Target, a polyketide cyclase from Actinomycetes: MWSTQHSQITDVSIPALWRTFIAVHSGELTLPGGDHFEPERELAVGTRIAMTPAGQEQVISTVTEFVPEKRYADETPFNGLILTFRHEFEPVKEGTRITHTLEITGEEVDTIGAHIGPGISSDFPAQMNELIKAARAS

Starting binder, a nanobody: QLQLVESGGGLVQAGGSMRLSCAASGTLRILFMGWHRQAPGKQRELVAKIYDEFTIYDDSVKGRFTISRDNTKNTVYLQMNSLKVEDTAVYYCAAEVWEGGIYVYWGQGTQVTVSS

Co-folded model of the target and the binder:
Amino acid sequence: MWSTQHSQITDVSIPALWRTFIAVHSGELTLPGGDHFEPERELAVGTRIAMTPAGQEQVISTVTEFVPEKRYADETPFNGLILTFRHEFEPVKEGTRITHTLEITGEEVDTIGAHIGPGISSDFPAQMNELIKAARAS
Amino acid sequence: QLQLVESGGGLVQAGGSMRLSCAASGTLRILFMGWHRQAPGKQRELVAKIYDEFTIYDDSVKGRFTISRDNTKNTVYLQMNSLKVEDTAVYYCAAEVWEGGIYVYWGQGTQVTVSS
């Protein structure tokens, strides 16, 4: 397994963060620089999610964890690897701790996985900032 | 956006060689790039793809086909040697791209016909 994470503390409430996060992943909201998500049905464990840029095929993700206002995860197959993206929202004294985790498992994880992982996860801070910004404005 | 321009292809006798190329235009972060092929009545299948120093080949082409990439031109090349009639197919360039998720962009395809 190769893994990395980014965490941040914000004064935005968990209900606001969760509502905004779900609006994005349900396709109701698209954040600046973000993609449009098209879940096949209501978000739950096992729900398949597409992202549909015009004129191209998208690799389908599957929801693997769904605990309202606490944890969401999905997984994406990629060249014999599994990319798991996990999002956690925790109450802390100063507000909410948000943690975004990438885990890579599968064959050749120590070679291919470790090589691509930093590039894929490099936008986690910017993604998280856009989520917080949108949740604050809601 | 990403556009893929394929070149090469055509008719070749069994045992012969052919080189395909595919140039990507755009500014997206490309991970793997390479070829899939589709014979009549069959599903599209991976032939070869490359990311940095990592290559993946279908077992049926190992030792006969070589994929390479010129990152300065965002171009991949497929050198196909010792061609067999079974290699006859439409060859599609494909680019796997990171864009806040994984996407596959496809070229138009080029026919490769290997005659006995």

The site includes a helical stretch around target His115 and Ile116, a strand-and-loop patch at target Phe78 and Asn79, and the segment from target Met51 to Val59. The binder's CDR2 loop meets the helix, all three CDRs reach the patch, and CDR3 runs along the last segment.

Numbering is sequential along each chain, not by an antibody scheme, and residues belong to the binder unless marked as the target's. All structures and binding effects here are computed predictions, not measurements. Each trial is compared with the parent sequence, the best design so far, and only replacements that outrank it carry forward.

## Trial 1

What does Phe54Ile/Tyr103Phe/Val104Ile do to the starting design?

Prediction: It ranks about the same. Ile54 keeps target Ile112 and His115 but loses target Thr111. Lacking a hydroxyl, Phe103 gives up the hydrogen bond to target Asp35, though its ring still meets target Met51 and Pro53.

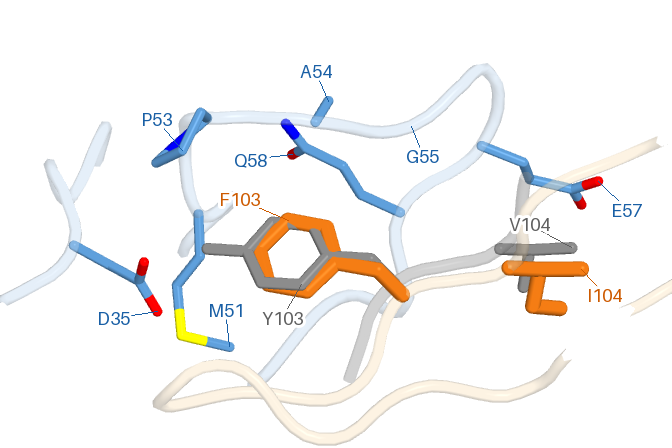
Tyr103Phe/Val104Ile near target Asp35, Met51 and Glu57, with old side chains gray, new ones orange and target residues blue. The close-ups each come from a single predicted structure, whose polar contacts are dashed; the discussion ignores those that don't recur across predictions.

## Trial 2

How does Val104Ile fare alone?

Prediction: Affinity is expected to stay level. The larger side chain rests against target Glu57, while the backbone hydrogen bond to that residue persists. Backbone pairing may matter more here than an extra carbon.

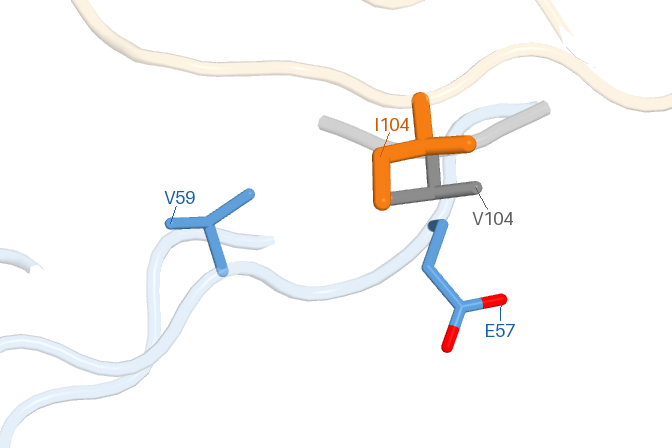
Val104Ile beside target Glu57 and Val59.

## Trial 3

What follows from Arg29Asp/Phe54His/Ile102Thr?

Prediction: The variant ranks lower, and cannot be placed reliably on the target. Phe54 had covered target Ile112, and Ile102 target Val59 and Phe78. More polar side chains may suit these greasy surfaces poorly, although the charge reversal at 29 could also contribute.

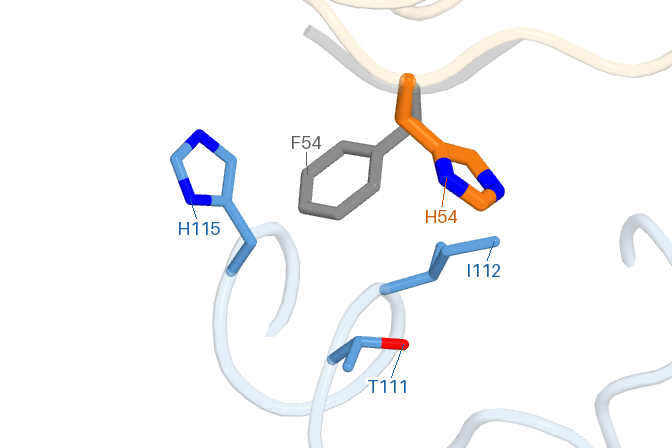
Phe54His overlaid on the parent's pose, by target Thr111, Ile112 and His115.

## Trial 4

What is the effect of Tyr51Ile in CDR2?

Prediction: It ranks higher and becomes the parent sequence. Like tyrosine, isoleucine touches target His115 and Ile116, so a compact aliphatic group may simply fit the helix better. Elsewhere, Arg29 gains a hydrogen bond to target Ser122 and Leu31 reaches target Ile120, while Ile56 leaves target Asn79.

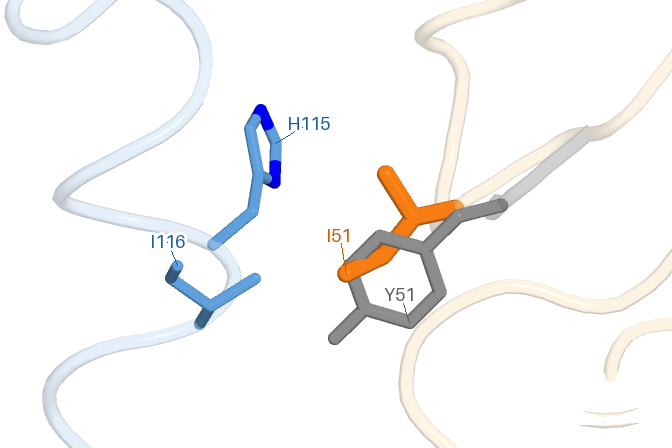
Tyr51Ile against target His115 and Ile116.

## Trial 5

With Ile51 in place, what does Val104Ile do?

Prediction: The ranking hardly moves. Valine only grazes target Gln56 and Glu57 in this parent. Isoleucine lies against the latter and pairs with its backbone, but the closer contact brings no clear advantage.

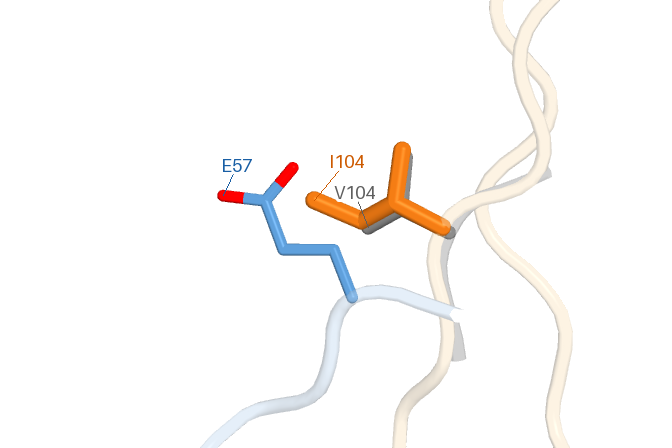
Val104Ile next to target Glu57.

## Trial 6

How does Ile102Met in CDR3 compare?

Prediction: It is expected to reduce affinity. Both side chains contact target Val59 and Phe78, but flexible methionine may fill that space less snugly than branched isoleucine. Arg29 also loses its hydrogen bonds to target Gly119 and Ser122.

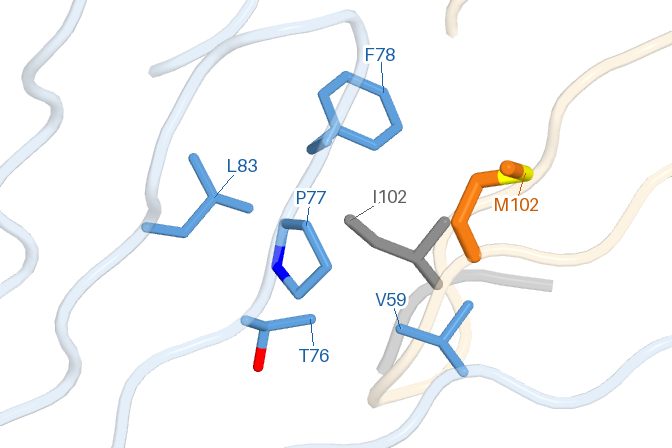
Ile102Met among target Val59, Phe78 and Leu83.

## Trial 7

What happens with Glu96Tyr in CDR3?

Prediction: The design ranks far lower, with no dependable pose. Glu96 had leaned on target Phe78 and hydrogen-bonded to target Asn79. A bulky, neutral ring probably cannot reproduce that arrangement.

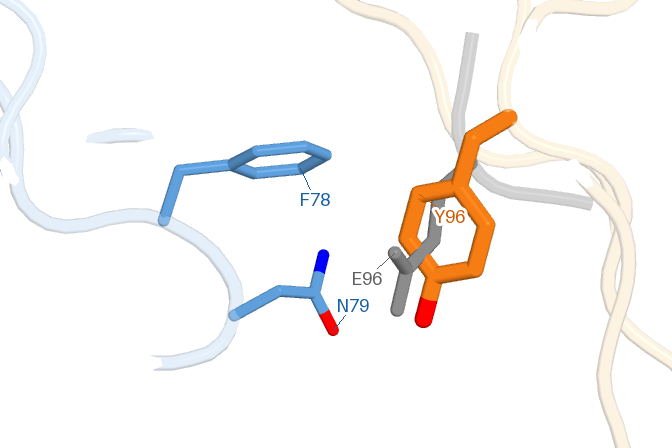
Glu96Tyr by target Phe78 and Asn79.

## Trial 8

Where does Arg29Ser/Ile102Met/Val104His stand?

Prediction: It is inferior by the score, and its placement is uncertain. Serine is probably too short for the hydrogen bonds Arg29 made to target Gly119 and Ser122. Met102 was already unfavorable alone, and the share due to His104 is unknown.

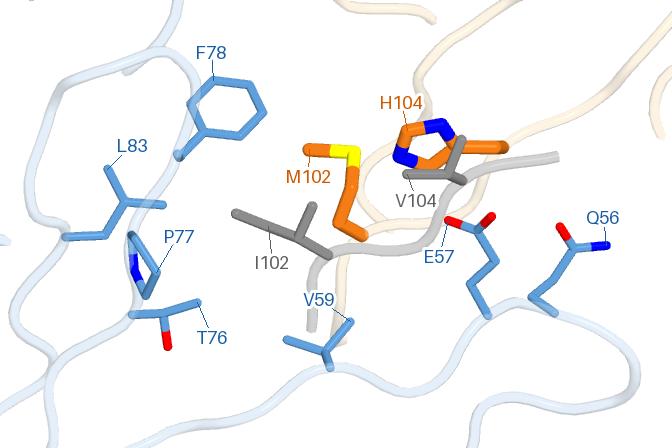
Ile102Met/Val104His near target Glu57, Val59 and Phe78.

## Trial 9

What does Tyr103Phe do by itself?

Prediction: It is predicted to improve binding and joins the parent sequence. The ring gives up the hydrogen bond to target Asp35, keeps target Met51 and Gln56, and trades target Pro53 for Gln58. The backbones of Ile102 and Val104 gain hydrogen bonds to target Val59 and Gln56, respectively.

Losing the hydroxyl may let CDR3 settle along this segment. In trial 1, the accompanying replacements or Tyr51 may have masked the benefit.

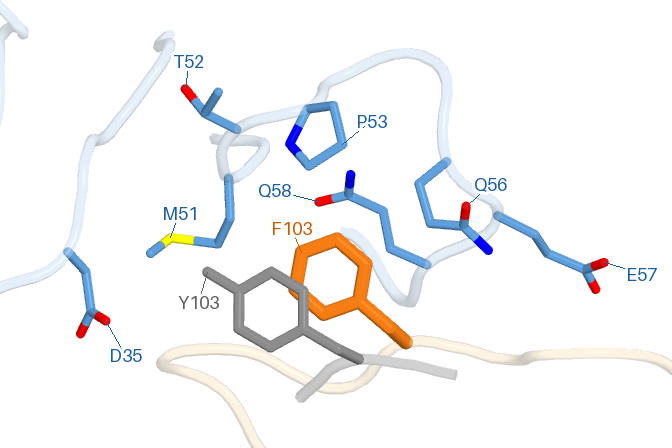
Tyr103Phe among target Asp35, Met51, Gln56 and Gln58.

## Trial 10

How does the design respond to Phe32Trp/Trp98Gln/Phe103His?

Prediction: It is expected to be a much weaker binder, and no trustworthy pose emerges. Tryptophan may crowd the place Phe32 held against target Phe78 and Asn79. The other replacements put polar groups where Trp98 met target Phe85 and Ile120 and where Phe103 met target Met51. Their costs cannot be separated.

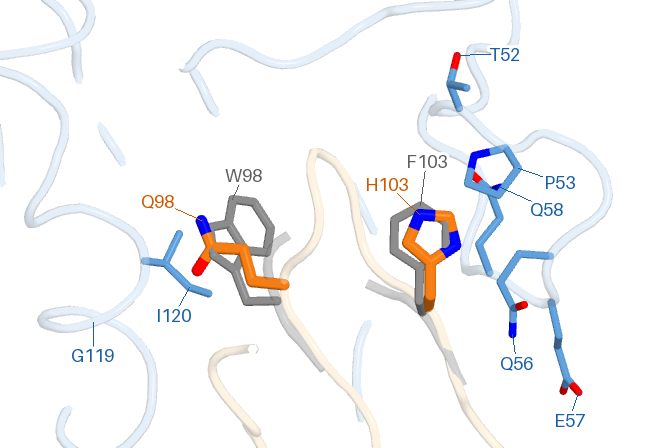
Trp98Gln/Phe103His overlaid on the parent's pose, near target Gln56, Gln58 and Ile120.

## Trial 11

What comes of Arg29Tyr/Glu99Asp/Val104Ile?

Prediction: The combination is superior by the score, and all three replacements enter the parent sequence. Tyr29 stays against target Gly119 without arginine's hydrogen bond. Ile104 extends to target Gln58, Leu31 to target Ile116, and Ile102 to target Thr76.

Asp99 sits near target Asp35, where like charges should repel. Broader packing may outweigh this, but no single replacement can take the credit, and Val104Ile alone was neutral earlier.

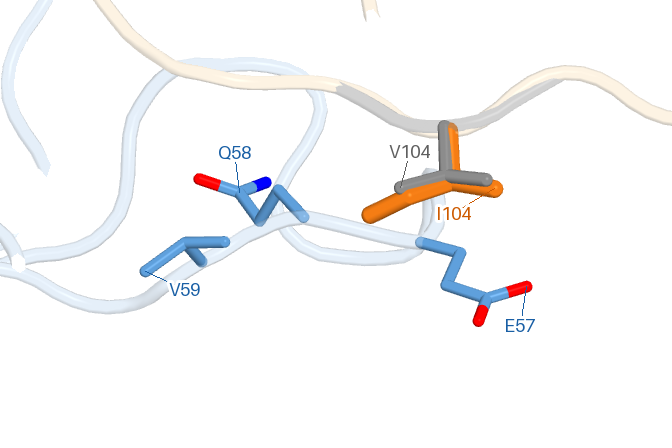
Val104Ile alongside target Glu57, Gln58 and Val59.

## Trial 12

What is the result of Phe32Leu/Gly100Tyr/Phe103Val?

Prediction: These replacements are predicted to impair binding. Tyr100 adds a hydrogen bond to the backbone of target Gly33, with packing nearby. However, Leu32 no longer reaches target Asn79, and Val103 loses target Met51 and Gln58. The new contacts apparently do not compensate for the two lost rings.

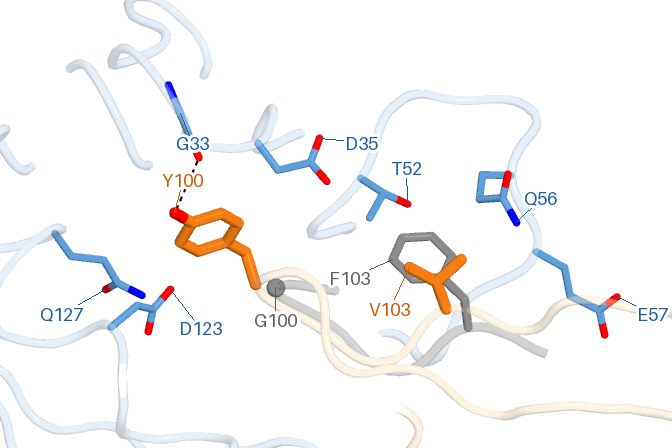
Gly100Tyr/Phe103Val near target Gly33, Asp35, Gln56 and Gln127.

## Trial 13

How does Tyr29Leu/Ile51Tyr/Phe103Tyr fare?

Prediction: It ranks far lower. Leu29 still touches target Gly119, and the restored tyrosines at 51 and 103 hydrogen-bond to target His115 and Asp35, respectively. Yet Ile104 loses its hold on target Gln56 and Gln58. Undoing two individually favorable replacements probably explains much of the drop: new hydrogen bonds need not mean a better fit.

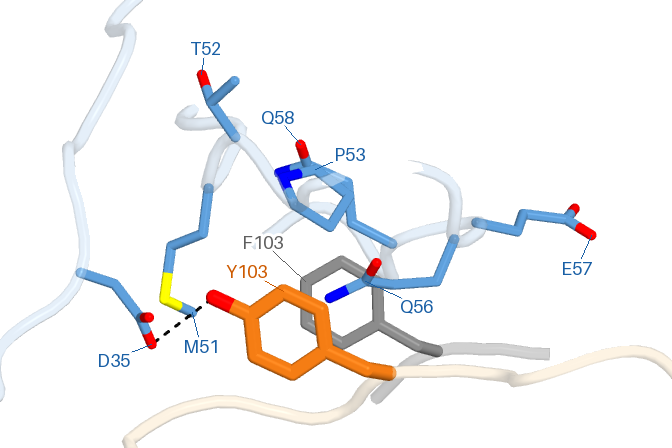
Phe103Tyr by target Asp35, Met51 and Pro53.

## Trial 14

What does Tyr29Ile/Glu96Asp/Phe103Val change?

Prediction: It is expected to reduce affinity sharply. Ile29 keeps contact with target Gly119. Asp96 retains the charge and the contact with target Phe78 but, one carbon shorter, loses the hydrogen bond to target Asn79. Val103 again falls short of target Met51 and Gln58. Both losses plausibly contribute.

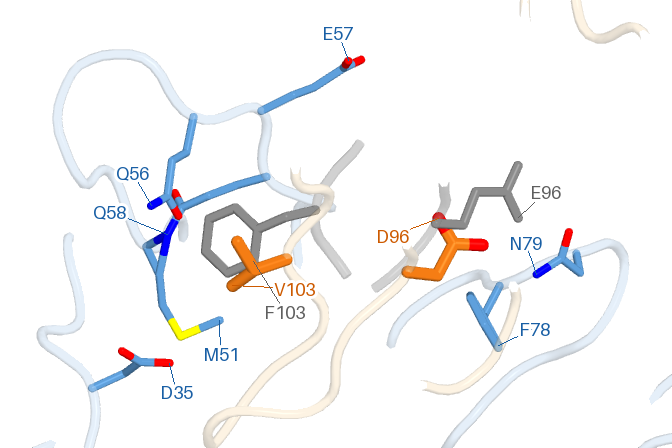
Glu96Asp/Phe103Val with target Met51, Gln56, Phe78 and Asn79.

## Trial 15

Where does Leu31Phe/Glu96Ser/Trp98Leu land?

Prediction: It is far inferior by the score, and its binding mode is unresolved. Serine probably cannot reach target Asn79, and leucine offers target Phe85 and Ile120 less surface than tryptophan. Phe31 may also crowd target Phe78 and Ile116, where Leu31 lay.

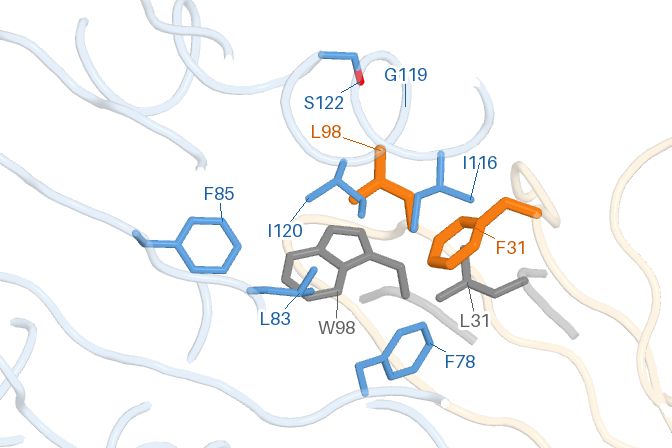
Leu31Phe/Trp98Leu among target Phe78, Phe85, Ile116 and Ile120.

## What the predictions favor

The best design comes from trial 11. It carries Arg29Tyr/Tyr51Ile/Glu99Asp/Tyr103Phe/Val104Ile, ranks far higher than the start and has a confidently predicted interface.

Final sequence: QLQLVESGGGLVQAGGSMRLSCAASGTLYILFMGWHRQAPGKQRELVAKIIDEFTIYDDSVKGRFTISRDNTKNTVYLQMNSLKVEDTAVYYCAAEVWDGGIFIYWGQGTQVTVSS

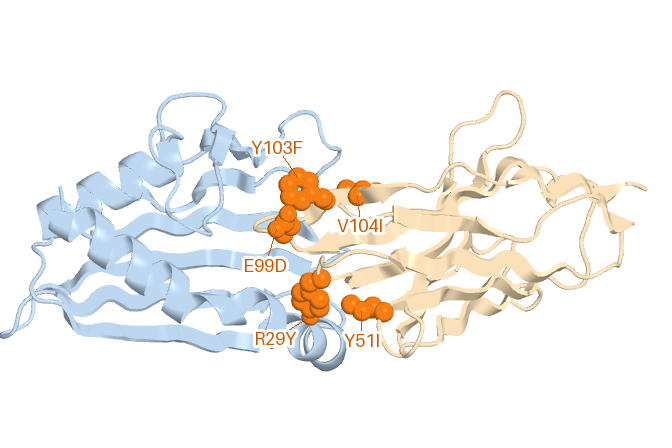
The final complex, with the target pale blue, the binder pale orange and side chains that differ from the start as orange spheres.

The predictions favor a hydrophobic center, with Leu31, Phe32 and branched Ile102 around target Phe78, and Trp98 against target Phe85 and Ile120. Beside it, Glu96 and Lys49 supply hydrogen bonds to target Asn79. The clearest gains come from compact isoleucine at 51, facing the helix, and a ring without a hydroxyl at 103, facing target Met51. Position 104 pairs through its backbone and accepts valine or isoleucine. Support for Tyr29, Leu31, Phe32, Trp98 and Asp99 comes only from combined replacements.

The predictions argue against tyrosine at 51 or 103, methionine at 102 and replacing Glu96. Combinations that shrink the aromatic side chains at 32, 98 or 103, or make the hydrophobic contacts polar, are also best avoided.